# Substitutions in a minibinder against a Deinococcus DUF3224 protein

A methionine on one strand of this Deinococcus DUF3224 domain-containing protein lies where the first and third helices of a 63-residue minibinder converge. Structures and effects below come from prediction rather than measurement, so real binding may differ.

Target sequence: MNASGTFTVQPRADAPAQTVPDIGRMVLDKRWSGELDGHSVVEMLTCMTPVAGSAVYVAIETVQATLGGRQGSFAFFHTGVSKRGRQSLTYRVVPDSGSGGLAGLSGELTLNVVEGVHHYTLDYTLPET

Starting binder: SEAYKIVAIIMYLQRKGLAPKEVYAMSLEELIEYLKENGITLEEVLEDAEKNRGFLELIVPKK

Predicted complex (target, then binder):
Amino acid sequence: MNASGTFTVQPRADAPAQTVPDIGRMVLDKRWSGELDGHSVVEMLTCMTPVAGSAVYVAIETVQATLGGRQGSFAFFHTGVSKRGRQSLTYRVVPDSGSGGLAGLSGELTLNVVEGVHHYTLDYTLPET
Amino acid sequence: SEAYKIVAIIMYLQRKGLAPKEVYAMSLEELIEYLKENGITLEEVLEDAEKNRGFLELIVPKK
């Protein structure tokens, strides 16, 4: 099954302080619109390098949302890798993180930036009820 | 976008060891003023961010 829509991102005011100079920390609030409809919080670590276009982030993201008419929560894990301007993204549902109406959720998300907007497609499965 | 500029500034300050404890509570206007107090312009930060534009756009849209 596929779900699509957009999200917006806002840095959170009370994020944890940086603990190691070479590793950035960031907490982001997201508002998800479309077929995945809800809010999430991203806990992110970043590593920037002296080489232009080479950096990595890793993140865990907790989501409270409605998907396919079912309300619940789950988590994503994601990694963004940039190597000299070439990006790759892994963005997946944490196994067995679904609860409530989203128990048993599995999926993978892709992003497409169109006219300054994050468009997503979530390829997912849910147990039949 | 304002969120893009905020993320760019925060990441810049973190890399330079200049990020205050309250950095995430600061508005864009406050962040720009903080940069000025440290002899840094928003233009310098955004120019530096362009070196990693695709990476930053994974995190937050530029527009």

That methionine is target M48. Every substitution is in the binder and is made on the template, meaning the best design so far.

## Design 1: G54S + E57W

In helix 3, G54 grazes target Q87, and the backbone of E57 hydrogen-bonds to target H118. The variant's affinity is estimated to be lower than the template's. Its placement is uncertain, though added bulk at either position could crowd the helix against the target.

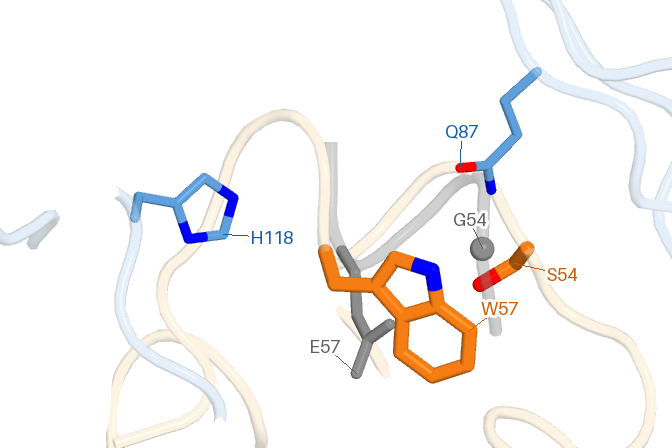
G54S and E57W near target Q87 and H118, with old side chains gray, new ones orange and target residues blue. Here and below, any dashes link polar atoms that lie close in one sampled model; some don't hold up in repeat predictions, and the text doesn't count them.

## Design 2: F55N + I59R

F55 nestles among target M48, A55, V56, Y57 and S82, while I59 rests on target M44 and Y57. The pair leaves a much weaker predicted binder, with no reliable docking. Both substitutions bring polar groups to a largely hydrophobic surface, where shedding their water probably earns little in return.

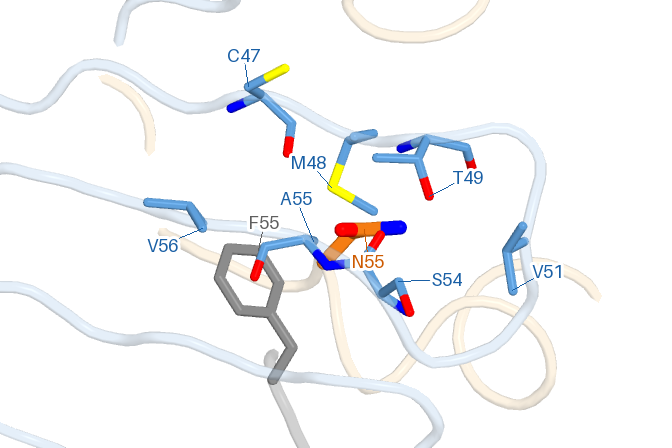
F55N, overlaid on the earlier design's pose, near target M48, A55 and V56.

## Design 3: A25K

Loop residue A25 only brushes target A13. Set against the template, computed affinity comes out even. K25 forms a backbone-to-backbone hydrogen bond with target A13, which needs no particular side chain, so lysine itself seems to add little. The template stays.

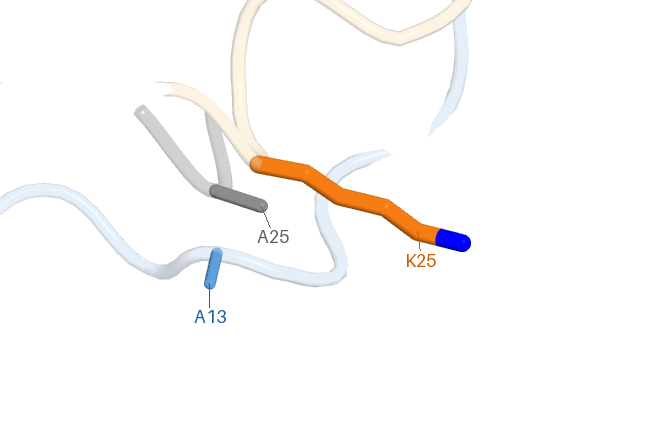
A25K beside target A13.

## Design 4: Q14G + Y24F + I59V + V60I

Q14 contacts target Q18, Y24 contacts target A13, A15 and M26, and both hydrogen-bond to the target's R25 backbone. I59 covers target M44 and Y57, and V60 meets target V9. Bearing these substitutions, the binder is predicted to bind less strongly. No dependable complex emerges. Removing the Q14 amide and Y24 hydroxyl may cost polar anchoring, but the effects cannot be separated.

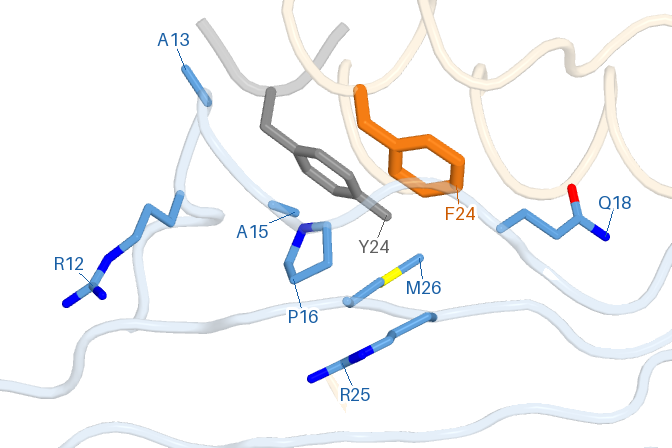
Y24F near target A13, A15, R25 and M26.

## Design 5: A25L + F55S

A25 is at the fringe near target A13, whereas F55 fills the patch between target M48 and Y57. Estimated affinity falls far below the template's, and the binding geometry is unresolved. Since position 25 accepts lysine, the likelier cause is serine's inability to replace a large aromatic ring.

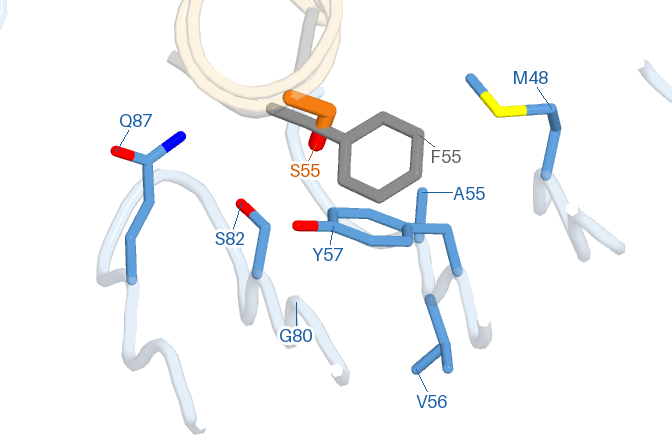
F55S among target M48, A55, V56, Y57 and S82.

## Design 6: V7I + A25K + N52Y + V60I

V7 contacts target P11 and M26, A25 skims target A13, and V60 meets target V9. N52 lies against target M48 and hydrogen-bonds to the target's G53 backbone. These changes leave an about equally good binder in the prediction.

I7 additionally reaches target L28, K25 repeats its backbone bond, and I60 keeps target V9. Y52 contacts target M48 and G53, with its hydrogen bond now going to the target's T49 backbone. These positions appear to have room for larger residues, but the set is not kept.

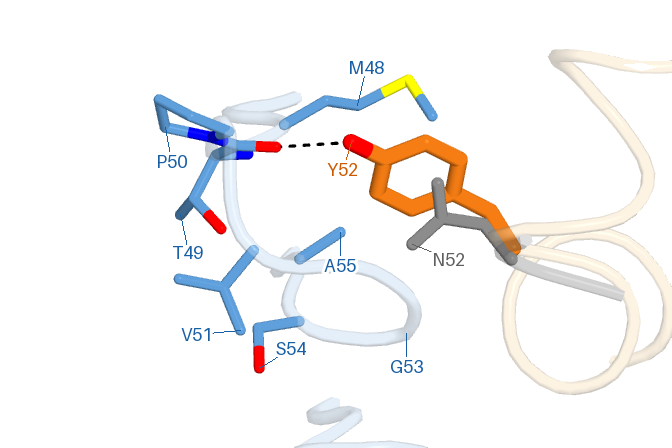
N52Y near target M48, T49 and G53.

## Design 7: K51Y + E57D + L58R + K63F

K51 touches target A52 and shares a backbone hydrogen bond with target G53, while E57 bonds to target H118. L58 sits against target Y57, G80 and Q87, and K63 against target G116. Predicted affinity comes out behind the template's. With no trustworthy structure, partly burying a charge at 58 is just one possible explanation.

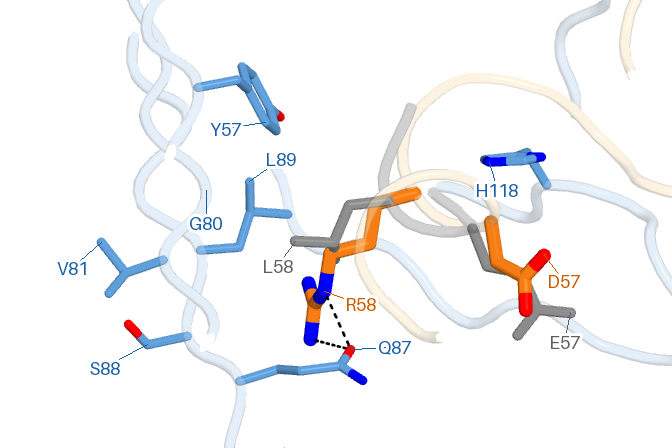
L58R and E57D near target Y57, G80, Q87 and H118.

## Design 8: V7N + F55Y

V7 leans on target P11 and M26, and F55 occupies the patch beside target M48. With both replaced, the binder is expected to bind far less strongly. Its position is poorly defined. Tyrosine preserves the ring, but its hydroxyl and the asparagine amide each add polarity to a greasy contact, and either could be costly.

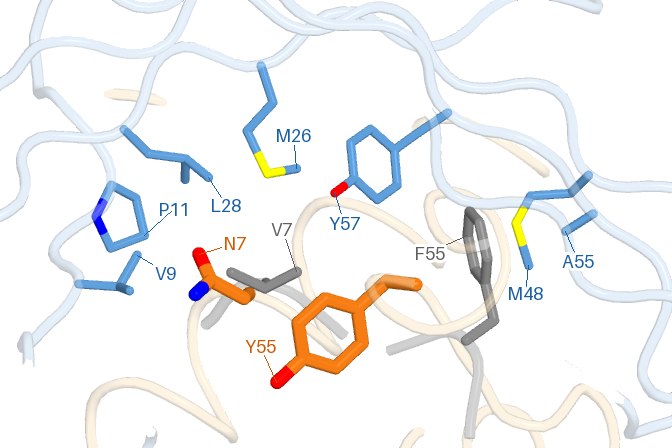
F55Y and V7N, overlaid on the earlier design's pose, near target P11, M26, M48 and Y57.

## Design 9: V7E + L58N

V7 makes nonpolar contact with target P11 and M26, and L58 lies along target Y57, G80 and Q87. The variant's affinity is estimated to be much lower than the template's, and it docks unreliably. A carboxylate is a poor match for proline and methionine, though N58 may share the blame.

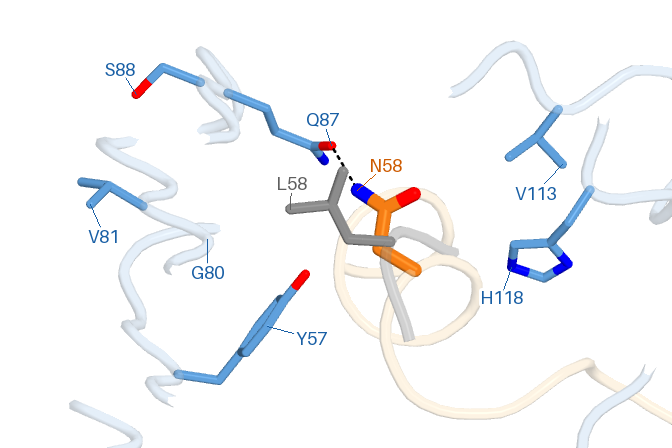
L58N near target Y57, G80 and Q87.

## Design 10: L58T

Here only L58, which contacts target Y57, G80 and Q87, changes. L58T leaves a binder of about the same predicted strength. T58 hydrogen-bonds to target Q87 and, through its backbone, to target H118, and the binder's G54 backbone also bonds to Q87. Meanwhile, binder M11 loses target T46 and M48, and Y24 loses target A13. New hydrogen bonds may offset lost packing, so position 58 need not be hydrophobic. The template keeps leucine.

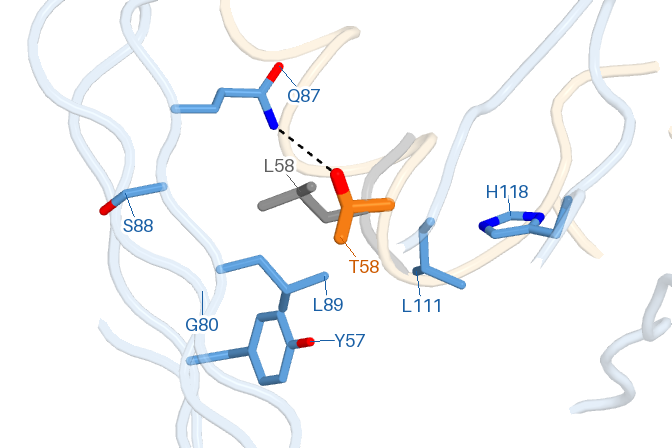
L58T near target Q87 and H118.

## Design 11: I6R + Q14R + R15A + L58H

In helix 1, I6 contacts target P11, Q14 engages target Q18 and R25, and R15 lies on target M48. L58 adjoins target Y57, G80 and Q87. Against the template, computed affinity comes out far behind. The arrangement is uncertain, but disturbing contacts on both helices at once plausibly adds up.

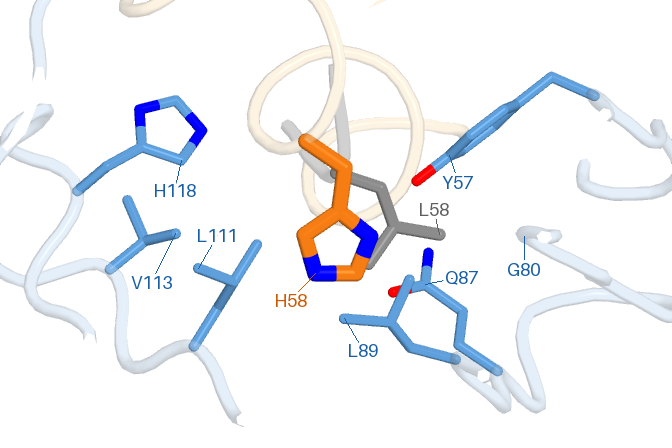
L58H near target Y57, G80 and Q87.

## Design 12: I59K

I59 rests on target M44 and Y57. Bearing I59K, the binder is predicted to hold the target less strongly, and no clear binding mode appears. This isolated change suggests that a charged amine suits the methionine and aromatic ring less well than a branched hydrocarbon does.

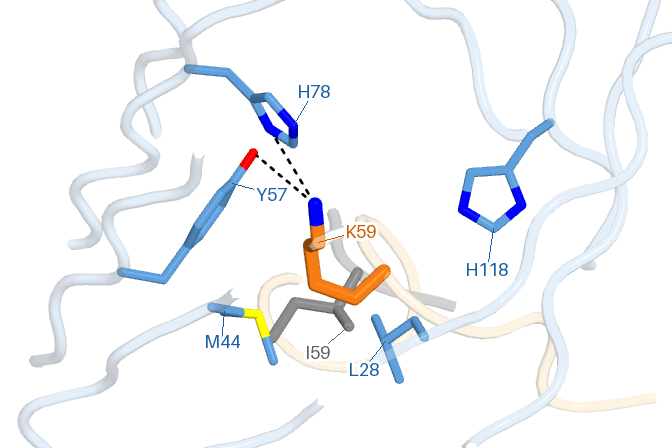
I59K near target M44 and Y57.

## Design 13: P61T

P61, in the binder's tail, contacts target H118. The variant's affinity is estimated to be higher than the template's. T61 reaches target V113, G116, V117 and H118 and hydrogen-bonds to the G116 backbone, although binder M11 loses contact with target T46 and M48. Threonine frees the backbone from proline's ring and offers hydrogen-bond donors, probably letting the tail settle against this strand and loop. P61T enters the template.

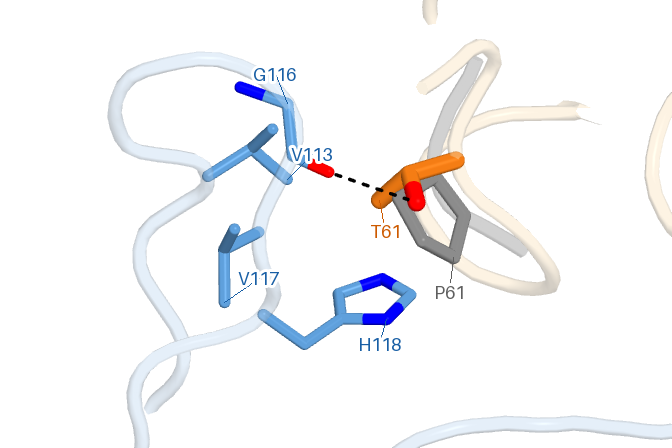
P61T near target V113, G116, V117 and H118.

## Design 14: R15W + A25P

R15 contacts target M48, and A25 is marginally in touch with target A13. The pair leaves a stronger predicted binder. W15 spreads over target M48, T49 and P50, while P25 only skims target D14. Binder A3 gains target P11, V23 gains target D14 and A15, and Y24 loses A15.

A broad indole suits methionine and proline surfaces, and P25 may stiffen the binder's loop, but neither is tested alone. Both carry forward.

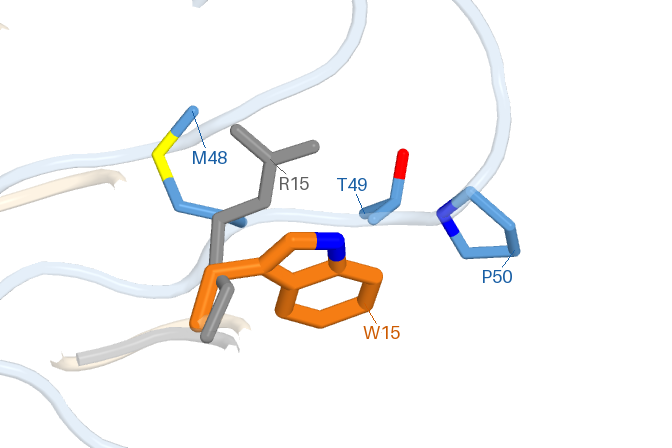
R15W near target M48, T49 and P50.

## Design 15: A3P + K5D + M11L + L58M

A3 touches target P11, and K5 has no lasting target contact. M11 meets target M26 and M48, and L58 meets target Y57, G80 and Q87. Set against the template, modelled affinity comes out ahead.

L11 contacts target M26, T46 and M48, while M58 keeps G80 and Q87 but gives up Y57. P3 grazes target V9, Q10 and P11, and D5 still makes no steady contact. Leucine may fit more snugly, and proline and aspartate often suit the start of a helix, but credit belongs to the set. All are kept.

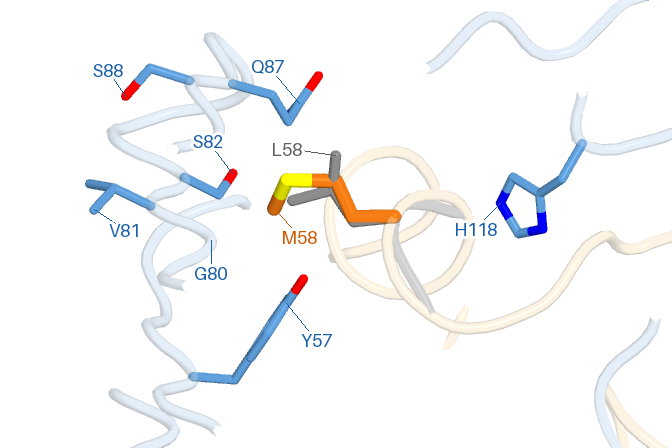
L58M near target Y57, G80 and Q87.

## Design 16: Q14R + A19Y + N52F + M58L

Q14 contacts target Q18 and G24 and bonds to the target's R25 backbone, and A19 brushes Q18. N52 engages target M48 and G53, and M58 lies on target G80 and Q87. Bearing these substitutions, the binder is expected to bind much less strongly, with no credible placement. Leucine serves at 58 in earlier templates, so disrupted hydrogen bonds at 14 and 52, or crowding at 19, seem likelier causes.

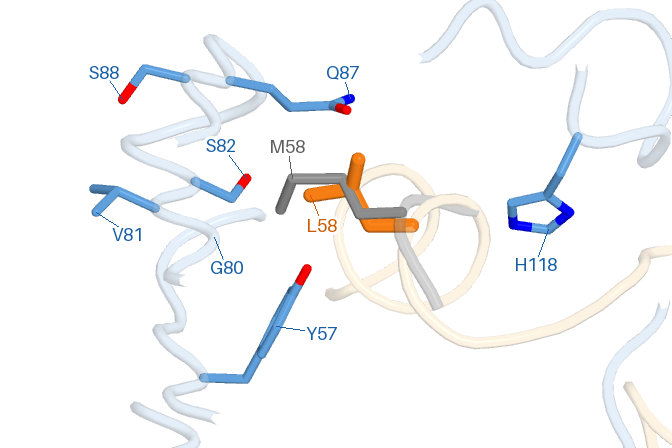
M58L near target Y57, G80 and Q87.

## Design 17: P3A + W15R + P25A + M58Q

P3 and P25 lightly touch the target around P11 and A13, respectively. W15 covers target M48, T49 and P50, and M58 contacts target G80 and Q87. Estimated affinity is far lower than the template's.

R15 retains only target M48. Q58 loses G80, keeps Q87 and hydrogen-bonds to the target's S88 backbone, while A25 gains a backbone bond to target A13. The new bonds apparently fail to repay the lost packing, and removing the prolines may also matter.

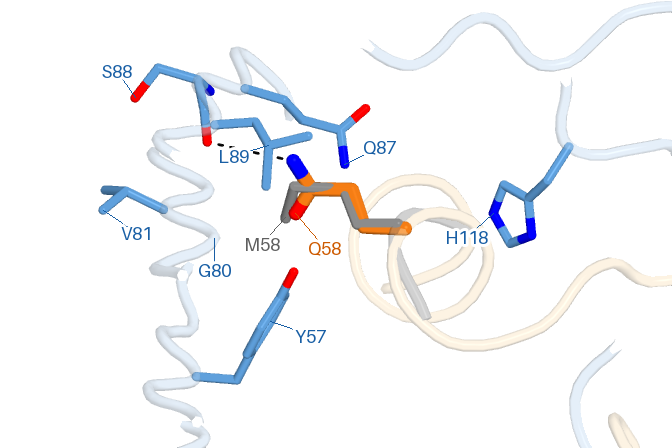
M58Q near target G80, Q87 and S88.

## Design 18: Y24F + P25H + F55Y + I59L

Y24 contacts target A13, which P25 grazes. F55 sits among target M48, A55, V56, Y57 and S82, and I59 on target M44 and Y57. These changes leave a far weaker predicted binder.

Y55 and L59 keep those neighbours, and Y55 adds a hydrogen bond to the target's V56 backbone. F24 shifts to target A15, binder L11 loses target M48, and T61 loses target V113. A subtle misfit is possible, but these modest contact changes do not explain so large a drop.

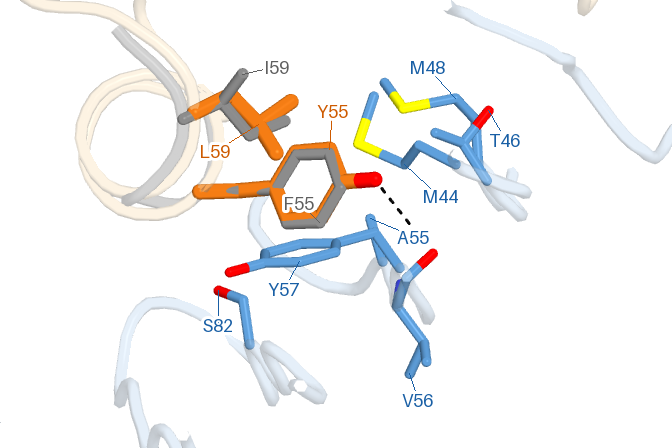
F55Y and I59L near target M44, M48, V56 and Y57.

## What the target wants from a binder

Design 15 is the best overall, carrying A3P + K5D + M11L + R15W + A25P + L58M + P61T. It has a confidently modelled interface and is predicted to bind far more strongly than the starting design.

Final binder: SEPYDIVAIILYLQWKGLAPKEVYPMSLEELIEYLKENGITLEEVLEDAEKNRGFLEMIVTKK

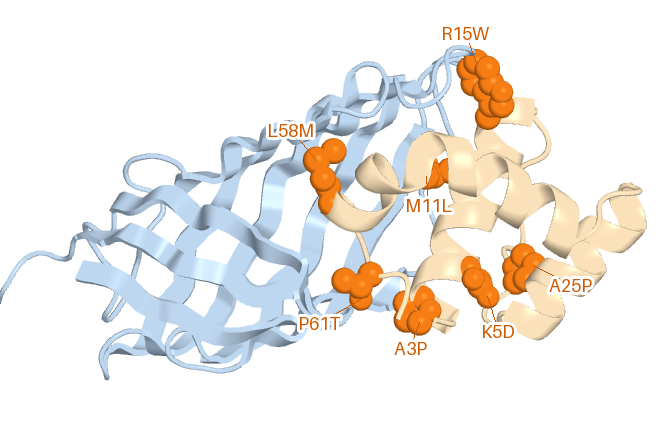
The final complex, with the target pale blue, the binder pale orange and side chains that differ from the start as orange spheres.

The predictions favor hydrophobic coverage of the target's M26, M44, M48 and Y57. On binder helix 1, that means valine or isoleucine at 7, leucine or methionine at 11, and tryptophan at 15 reaching target P50. On helix 3, it means F55 and I59. Every design replacing F55 fares much worse, even with tyrosine, although each carries other substitutions too.

Around this core, the predictions favor keeping Q14 and Y24, and a residue at 52 that can hydrogen-bond to target backbone. Threonine at 61, beside target G116, is the only gain traced to a single substitution. Position 58 accommodates leucine, methionine or threonine, and position 25 alanine, lysine or proline.

They argue against charge at 59 and, less directly, polar side chains at 7 and 55. Extra hydrogen bonds do not reliably improve predicted affinity when hydrophobic packing is lost.